# Nanobody recognition of an HxlR-type helix-turn-helix protein

The surface covered by the nanobody was part helix and part strand. It belonged to an HTH hxlR-type domain-containing protein from unclassified Candidatus Micrarchaeota, and it presented valines and lysines along the strands, with aromatic and acidic side chains on the helices.

Target sequence: MLGNNKWRLLQEISRLYVPDILEALQNKPMRFTDLKKICKSQKTLTQRLHSLEDCGMVTTEVHKEKKQKVTVLYTLTQKGKSAIEIAQNVTKLS

Starting nanobody (VHH): QVQLQESGGGLVQAGGSLRLSCAASGSISRDNIMGWYRQAPGKEREQVAGIFRGTTTYYADSVKGRFTISRDNDTVYLQMNSLKPEDTAVYYCAAWERRGGSGTYEVKYWGQGTQVTVSS

Computed backbone of the complex, before any changes:
């Protein structure tokens, strides 16, 4: 049995770029290319988004477009909204 | 290079079920969409279902509630239940990739197709 790290969610929120990604998504759903303005490395951004989806803070919406095109938007779940609000409140303690 | 190979097509009576599979040869990014189109004789190819990464799904209105798309790594499945004669078509597997500039996904790879025939 692998142990449960009770701090894992906090650790995920604290990873480089993650608070900024969550704040951007707090404003509106965004495409991958929009989020690259925050995290310029495609590899790193992919890893961050996968982790956020796996822990339930981010999900996706798929919108069919004309001519067999599709737009994918990243959005906050309710858990993700709660997490960034808590993190923002933490920054106010200093 | 990616090649997509469909399997599982065939002849089935109305009300029956079929399960289609599509295996990709070569490496497909986890951040792609895989899915299914179909084309009936004399009609335009239409989108049936798609799945982003393995989590977010979408369906044509005509198949919602009857078809279920799922994905395991580089293999995508289409479970087709309560089949109707109007579901008769060649079913094509497709894989989308993201365009870097716009962020829109476009179909980059097509399978060769598998025939599904639903008799009344």
């Amino acid at each position: 049995m692998l142990g449960n790290n009770k701090w894992r969610l906090l650790q995920e929120i604290s990873r480089l770029y993650v608070p900024d990604i969550l704040e951007a998504l707090q404003n509106k759903p965004m495409r991958f290319t929009d989020l690259k303005k925050i995290c310029k490395s495609q590899k790193t951004l992919t890893q961050r988004l996968h982790s956020l989806e796996d822990c339930g803070m981010v999900t996706t919406e798929v919108h069919k477009e004309k001519k067999q095109k599709v737009t994918v938007l990243y959005t906050l779940t309710q858990k993700g909204k709660s997490a960034i609000e808590i993190a923002q409140n933490v920054t106010k303690l200093s | 290079q990616v090649q997509l190979q469909e399997s599982g097509g065939g002849l089935v009576q109305a009300g029956g079920s079929l399960r289609l599979s599509c295996a990709a040869s070569g490496s497909i990014s986890r951040d792609n969409i895989m899915g299914w189109y179909r084309q009936a004789p004399g009609k335009e190819r239409e989108q049936v279902a798609g799945i982003f990464r393995g989590t977010t799904t979408y369906y044509a209105d005509s198949v919602k509630g009857r078809f279920t798309i799922s994905r395991d790594n580089d293999t995508v499945y289409l479970q087709m239940n309560s089949l109707k004669p109007e579901d008769t078509a060649v079913y094509y597997c497709a894989a989308w990739e993201r365009r870097g500039g716009s962020g829109t996904y476009e179909v980059k790879y097509w399978g060769q197709g598998t025939q599904v025939t639903v008799s009344s």

All structures and effects on binding were computed rather than measured. Residues are numbered sequentially along each chain, without an antibody numbering scheme. Every replacement was made in the binder, and each design was compared with its parent, the best design up to that point.

## 1. R98Y and G100H

Carrying R98Y and G100H, the binder was predicted to bind better than the starting nanobody. In CDR3, R98 had rested against target F32. The tyrosine kept that contact, extended it to target T33 and hydrogen-bonded to the T33 backbone. G100 had only grazed T33, whereas H100 lay against F32. Gathering rings around the phenylalanine probably helped, although neither replacement was tested alone. Both were carried forward.

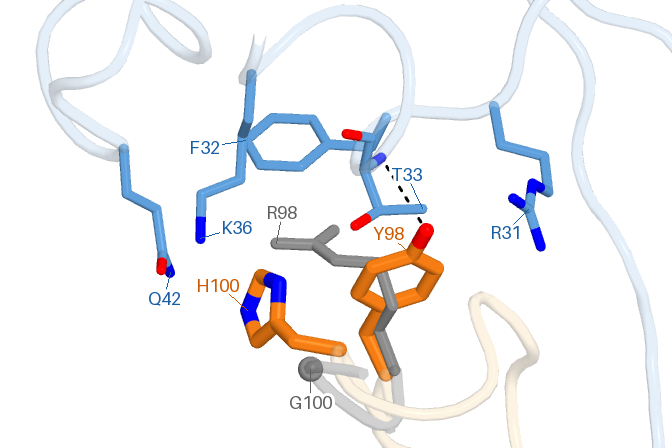
R98Y and G100H beside target F32, T33 and Q42, with old side chains in gray, new ones in orange and target residues in blue. These views use one predicted model apiece and draw its polar contacts as dashes; only those that persist from model to model count as bonds in the text.

## 2. F52W and G54E

The binder with F52W and G54E was a far weaker predicted hit than the parent. In CDR2, F52 had covered target T60 and V72, and the larger tryptophan also reached target Y74. Position 54 made no lasting contact as either glycine or glutamate. These contacts did not explain the decline, and the parent was kept.

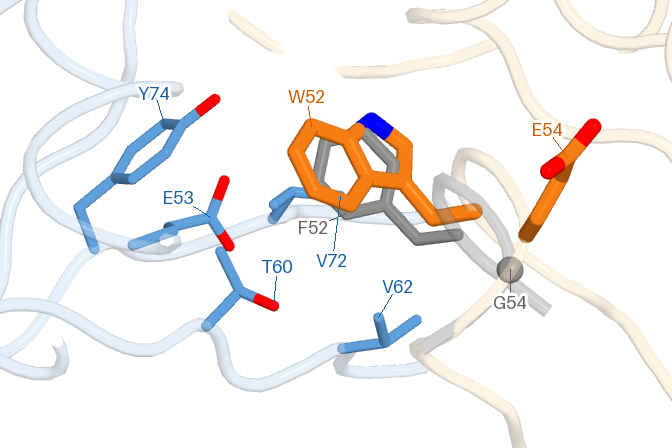
F52W and G54E near target E53, T60, V72 and Y74.

## 3. Y98Q and E106D

Modelled engagement of the target by the Y98Q, E106D variant waned sharply. The shorter D106 preserved the packing and salt bridge with target K69. Q98, however, only brushed target F32 and gave up the contacts with target T33, while binder H100 also left F32. Loss of the tyrosine ring therefore seemed the likelier cause. Neither replacement was retained.

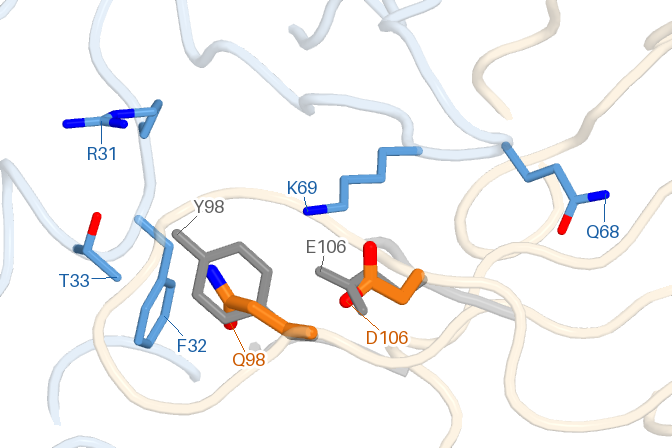
Y98Q and E106D with target F32, T33 and K69.

## 4. D31E, Y59L and T104N

Set against a design with D31E, Y59L and T104N, the parent remained by far the better predicted binder. E31 in CDR1 still hydrogen-bonded to target H50, L59 lost a marginal contact with target K64, and N104 gained a hydrogen bond to target T71. Elsewhere, binder R30 met H50 and binder T57 met target V62, but binder T56 released target T60 and V62. This rearrangement of CDR2 contacts may have outweighed the gains.

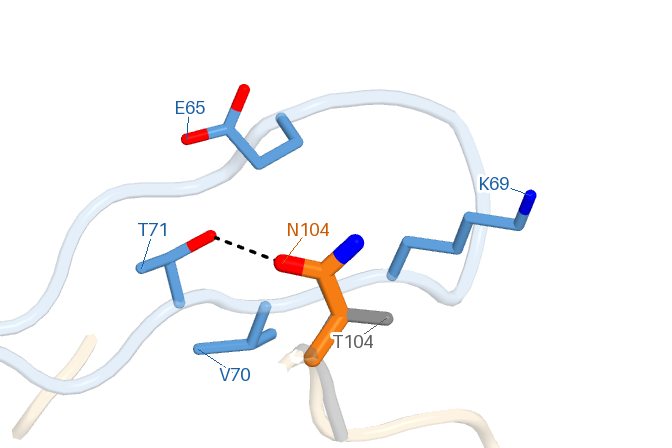
T104N beside target K69, V70 and T71.

## 5. F52L and G103S

The design with F52L and G103S was a large predicted regression from the parent and was set aside. It could not be placed reliably on the target, so its contacts were unknown. Leucine removed the aromatic face that had covered target T60 and V72, and serine added a side chain where G103 had skimmed target R31, T33 and T71. Either could have disturbed the fit.

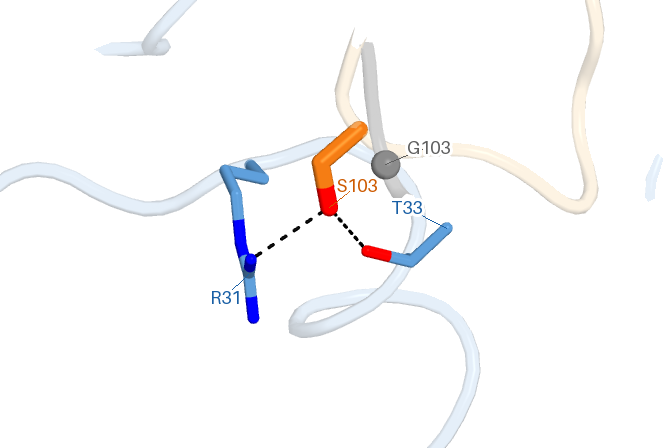
G103S near target R31 and T33.

## 6. R53L, Y59E and Y98H

Carrying R53L, Y59E and Y98H, the binder was predicted to bind far worse than the parent, which was kept. No dependable binding geometry emerged. Binder R53 had hydrogen-bonded to target H50 and formed a salt bridge with target E53, neither of which a leucine side chain could do. The design also altered Y98, seated on target F32 and T33, and Y59, at the fringe of target K64, so the loss could not be apportioned.

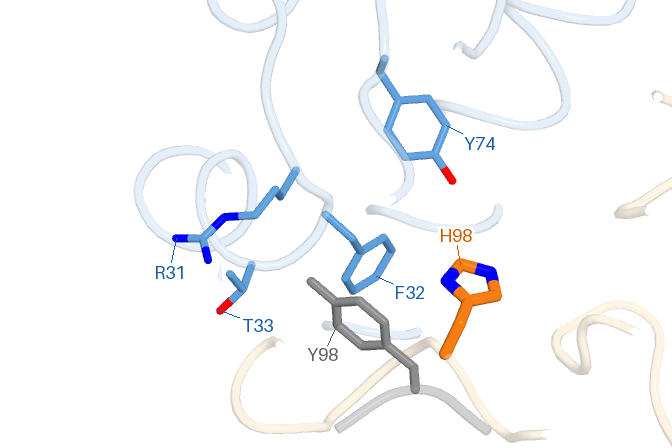
Y98H laid onto the parent's pose, near target F32, T33 and Y74.

## 7. R53K and Y105K

The binder with R53K and Y105K was a much weaker computed hit than the parent and was discarded. Its position on the target was uncertain. K53 conserved the charge that had paired with target E53, but lacked arginine's flat, hydrogen-bonding guanidinium group. Y105 had paired backbone to backbone with target V70 and laid its ring over V70 and V72, a nonpolar patch probably ill suited to lysine.

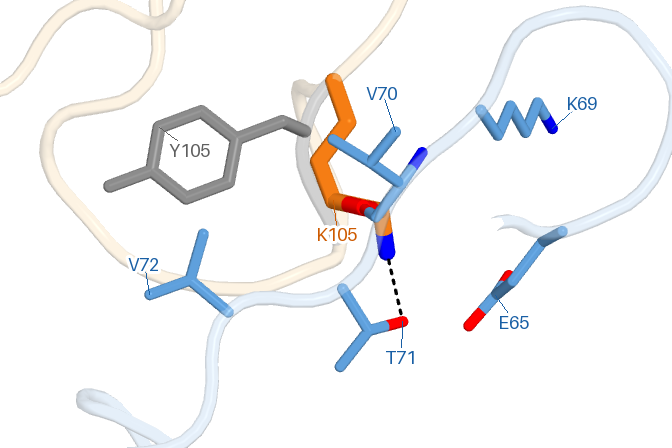
Y105K beside target V70, T71 and V72.

## 8. F52W, W96F and S102T

Predicted engagement by the F52W, W96F, S102T variant intensified. W52 kept the packing on target T60 and V72, reached target V62 and hydrogen-bonded to T60, as the phenylalanine ring could not. F96 stayed against target V70 but lost the hydrogen bond to the backbone of target Q68, and T102 preserved a backbone hydrogen bond to target R31. Binder T56 and W110 ceased to rest on T60 and Q68, respectively.

Because F52W had also appeared in design 2, any benefit from the indole seemed to depend on the accompanying residues. All three replacements passed into the new parent.

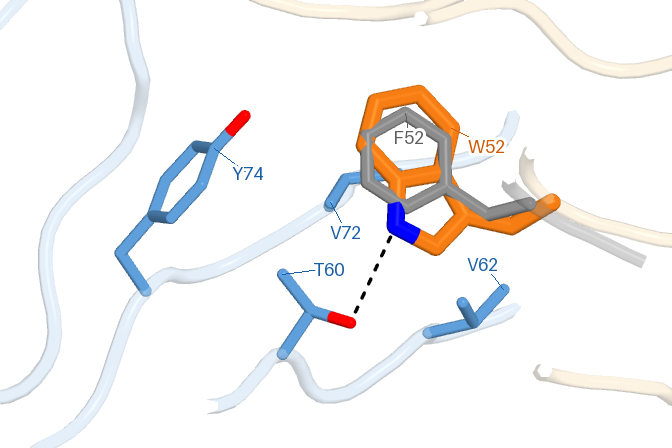
F52W against target T60, V62, V72 and Y74.

## 9. R53F and Y58N

Had R53F and Y58N been adopted, predicted binding would have fallen far below that of the parent. The variant found no convincing orientation. Phenylalanine could not reproduce the salt bridge from binder R53 to target E53, and asparagine offered much less surface than Y58 had spread over target V62, K64 and V70. Both losses plausibly contributed.

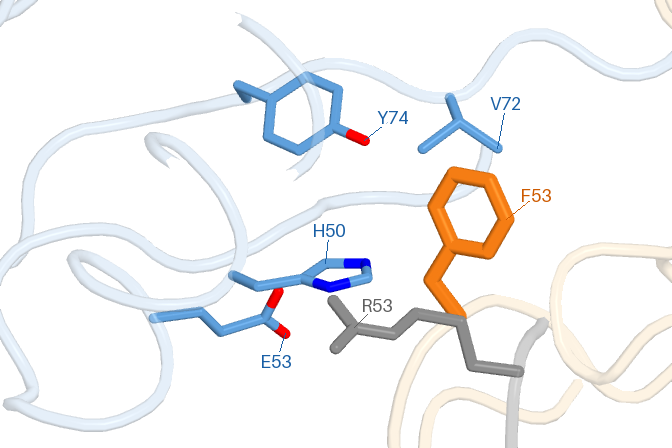
R53F laid onto the parent's pose, near target H50, E53 and Y74.

## 10. W52I and H100G

The design with W52I and H100G marked a steep regression in computed binding and was not retained. I52 touched target V72 but lost the tryptophan's hold on target T60 and V62. H100 had lain against target F32 and hydrogen-bonded to target T33 and Q42, whereas glycine scarcely reached T33. Binder W110 regained target Q68 and binder T56 left V62. The smaller residues apparently left both the strands and the helical patch less well covered.

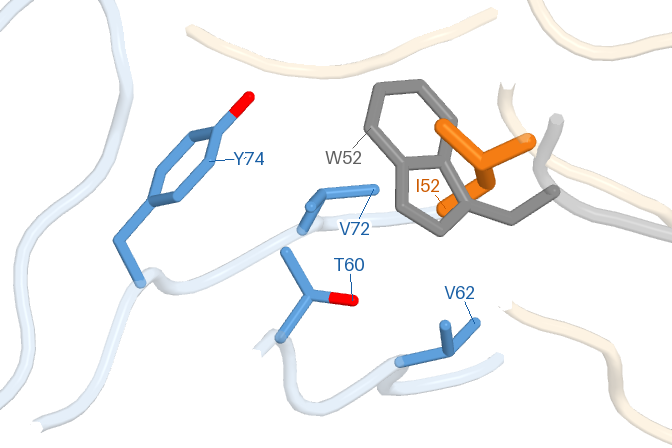
W52I with target T60, V62 and V72.

## 11. I33H and F96S

Carrying I33H and F96S, the binder was expected to bind far worse than the parent, which stayed in place. Both original side chains had pressed against target V70. H33 still did, but S96 made no persistent contact. Binder Y58 also left target V62, and binder H100 lost its backbone hydrogen bond to target T33. A more polar, less complete enclosure probably suited V70 poorly.

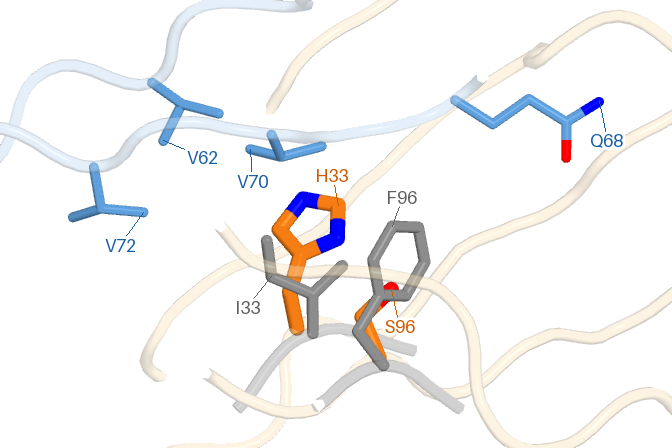
I33H and F96S around target V62, Q68, V70 and V72.

## 12. G54E and R99E

The binder with G54E and R99E was a stronger predicted hit than the parent. Neither position held a stable target contact before or after, so direct interactions did not explain the gain. Longer-range electrostatics may have contributed, since the target strands carried several lysines and binder R99 had lain near target K69 in the starting design. G54E had also been part of design 2 and could not be counted favorable in itself. Both replacements were carried forward.

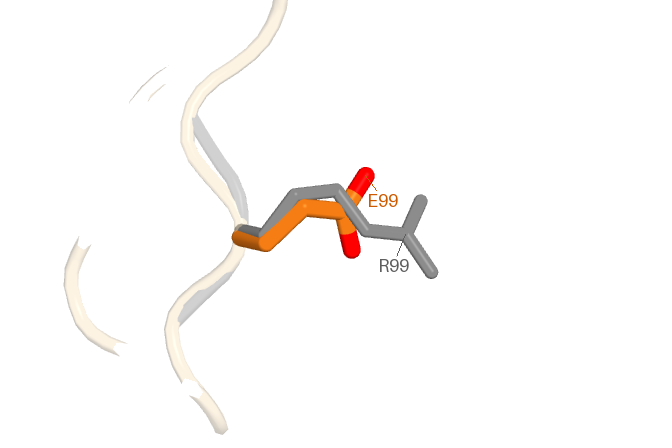
R99E, with no target residue near enough to be drawn.

## 13. T56Y, Y98N and G103S

Computed engagement by the T56Y, Y98N, G103S variant waned greatly, and the parent was kept. No trustworthy complex was obtained. Asparagine removed the ring that had covered target F32 and T33, while the other replacements added bulk beside target V62 and at a glycine close to the target surface. Lost packing and crowding were both possible causes.

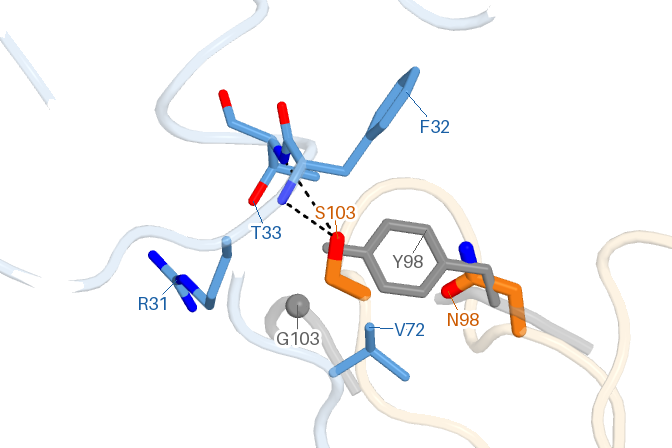
G103S and Y98N near target R31, F32, T33 and V72.

## 14. T56V and Y98N

When T56V and Y98N were introduced, the parent remained much the better predicted binder. V56 lay against target T60 instead of V62, and N98 lost steady contact with the target. Binder W52 lost its hydrogen bond to T60 and its contact with V62, and binder D31 its hydrogen bond to target H50. New contacts from binder Q47, G103 and T104 to target K64, V72 and T71, respectively, apparently did not compensate.

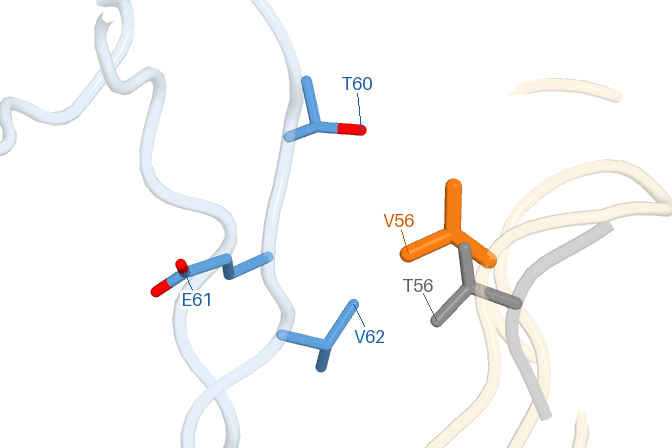
T56V beside target T60, E61 and V62.

## 15. T56W and H100D

The design with T56W and H100D was a predicted regression from the parent and was not kept. W56 still rested on target V62, but binder Y58 no longer did. D100 retained the backbone hydrogen bond to target T33 and exchanged packing on target F32 for a salt bridge with target K36. Ion pairs pay a desolvation cost, and this one may have been worth less than the packing that was lost.

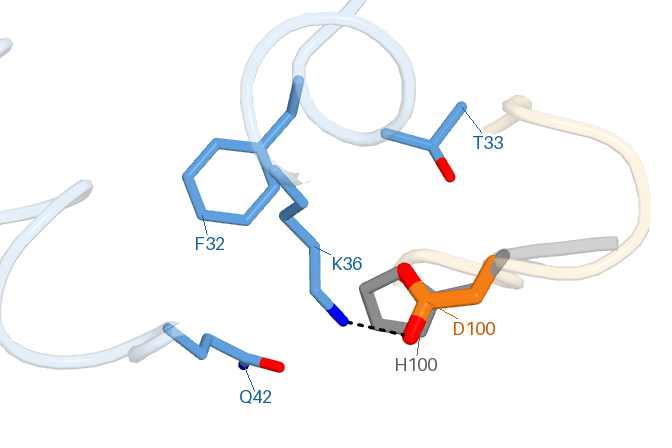
H100D with target F32, T33, K36 and Q42.

## 16. D31R, Y58M and Y98W

Carrying D31R, Y58M and Y98W, the binder was predicted to bind far worse than the parent and was dropped. Its binding mode was unresolved. D31R reversed the charge facing target H50, Y58M removed a ring from target V62 and K64, and Y98W enlarged the ring at target F32 and T33. Any of these could have been responsible.

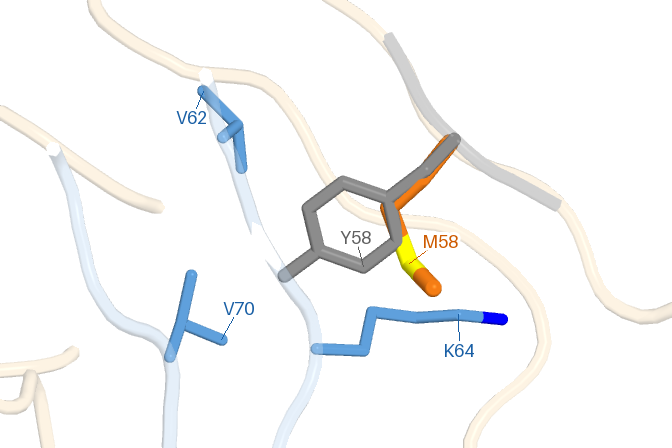
Y58M laid onto the parent's pose, near target V62, K64 and V70.

## What the predictions favored

Design 12 was the best overall and was predicted to bind far better than the starting nanobody, through a confidently modelled interface. It carried F52W, G54E, W96F, R98Y, R99E, G100H and S102T.

Final sequence: QVQLQESGGGLVQAGGSLRLSCAASGSISRDNIMGWYRQAPGKEREQVAGIWRETTTYYADSVKGRFTISRDNDTVYLQMNSLKPEDTAVYYCAAFEYEHGTGTYEVKYWGQGTQVTVSS

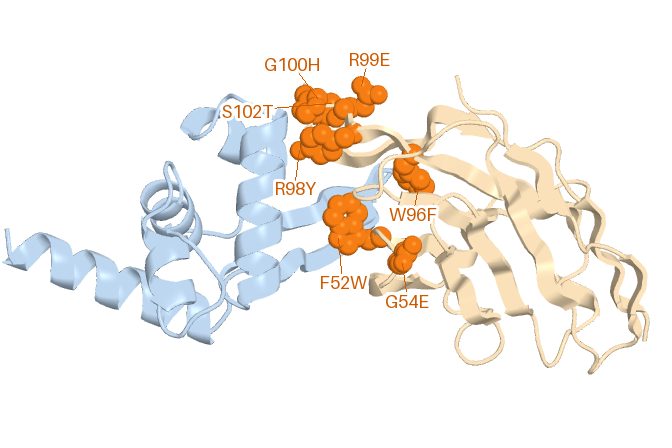
The final complex, with the target in pale blue, the binder in pale orange and side chains that differ from the start as orange spheres.

On the target strands, the predictions favored aromatic and nonpolar cover: binder W52 over target T60, V62 and V72, binder Y58 over target V62 and K64, and binder I33, F96 and Y105 around target V70. At the helical patch formed by target F32 and T33, they favored tyrosine at binder position 98 and histidine at 100. Polar partners completed the site, with binder R53 facing target E53, binder D31 facing target H50 and binder E106 facing target K69. Added negative charge outside the direct contacts also accompanied a gain.

The predictions argued against replacing binder R53, Y58 or Y98, since every design that did so fared far worse. They also disfavored designs with aliphatic residues at binder position 52, serine at 96 or 103, lysine at 105, or replacements of T56 or H100. Because replacements always came in groups, these preferences remained inferences about single positions. Taken together, they favored keeping rings on the target's valines and exposed phenylalanine, and preserving the charge pairs around them.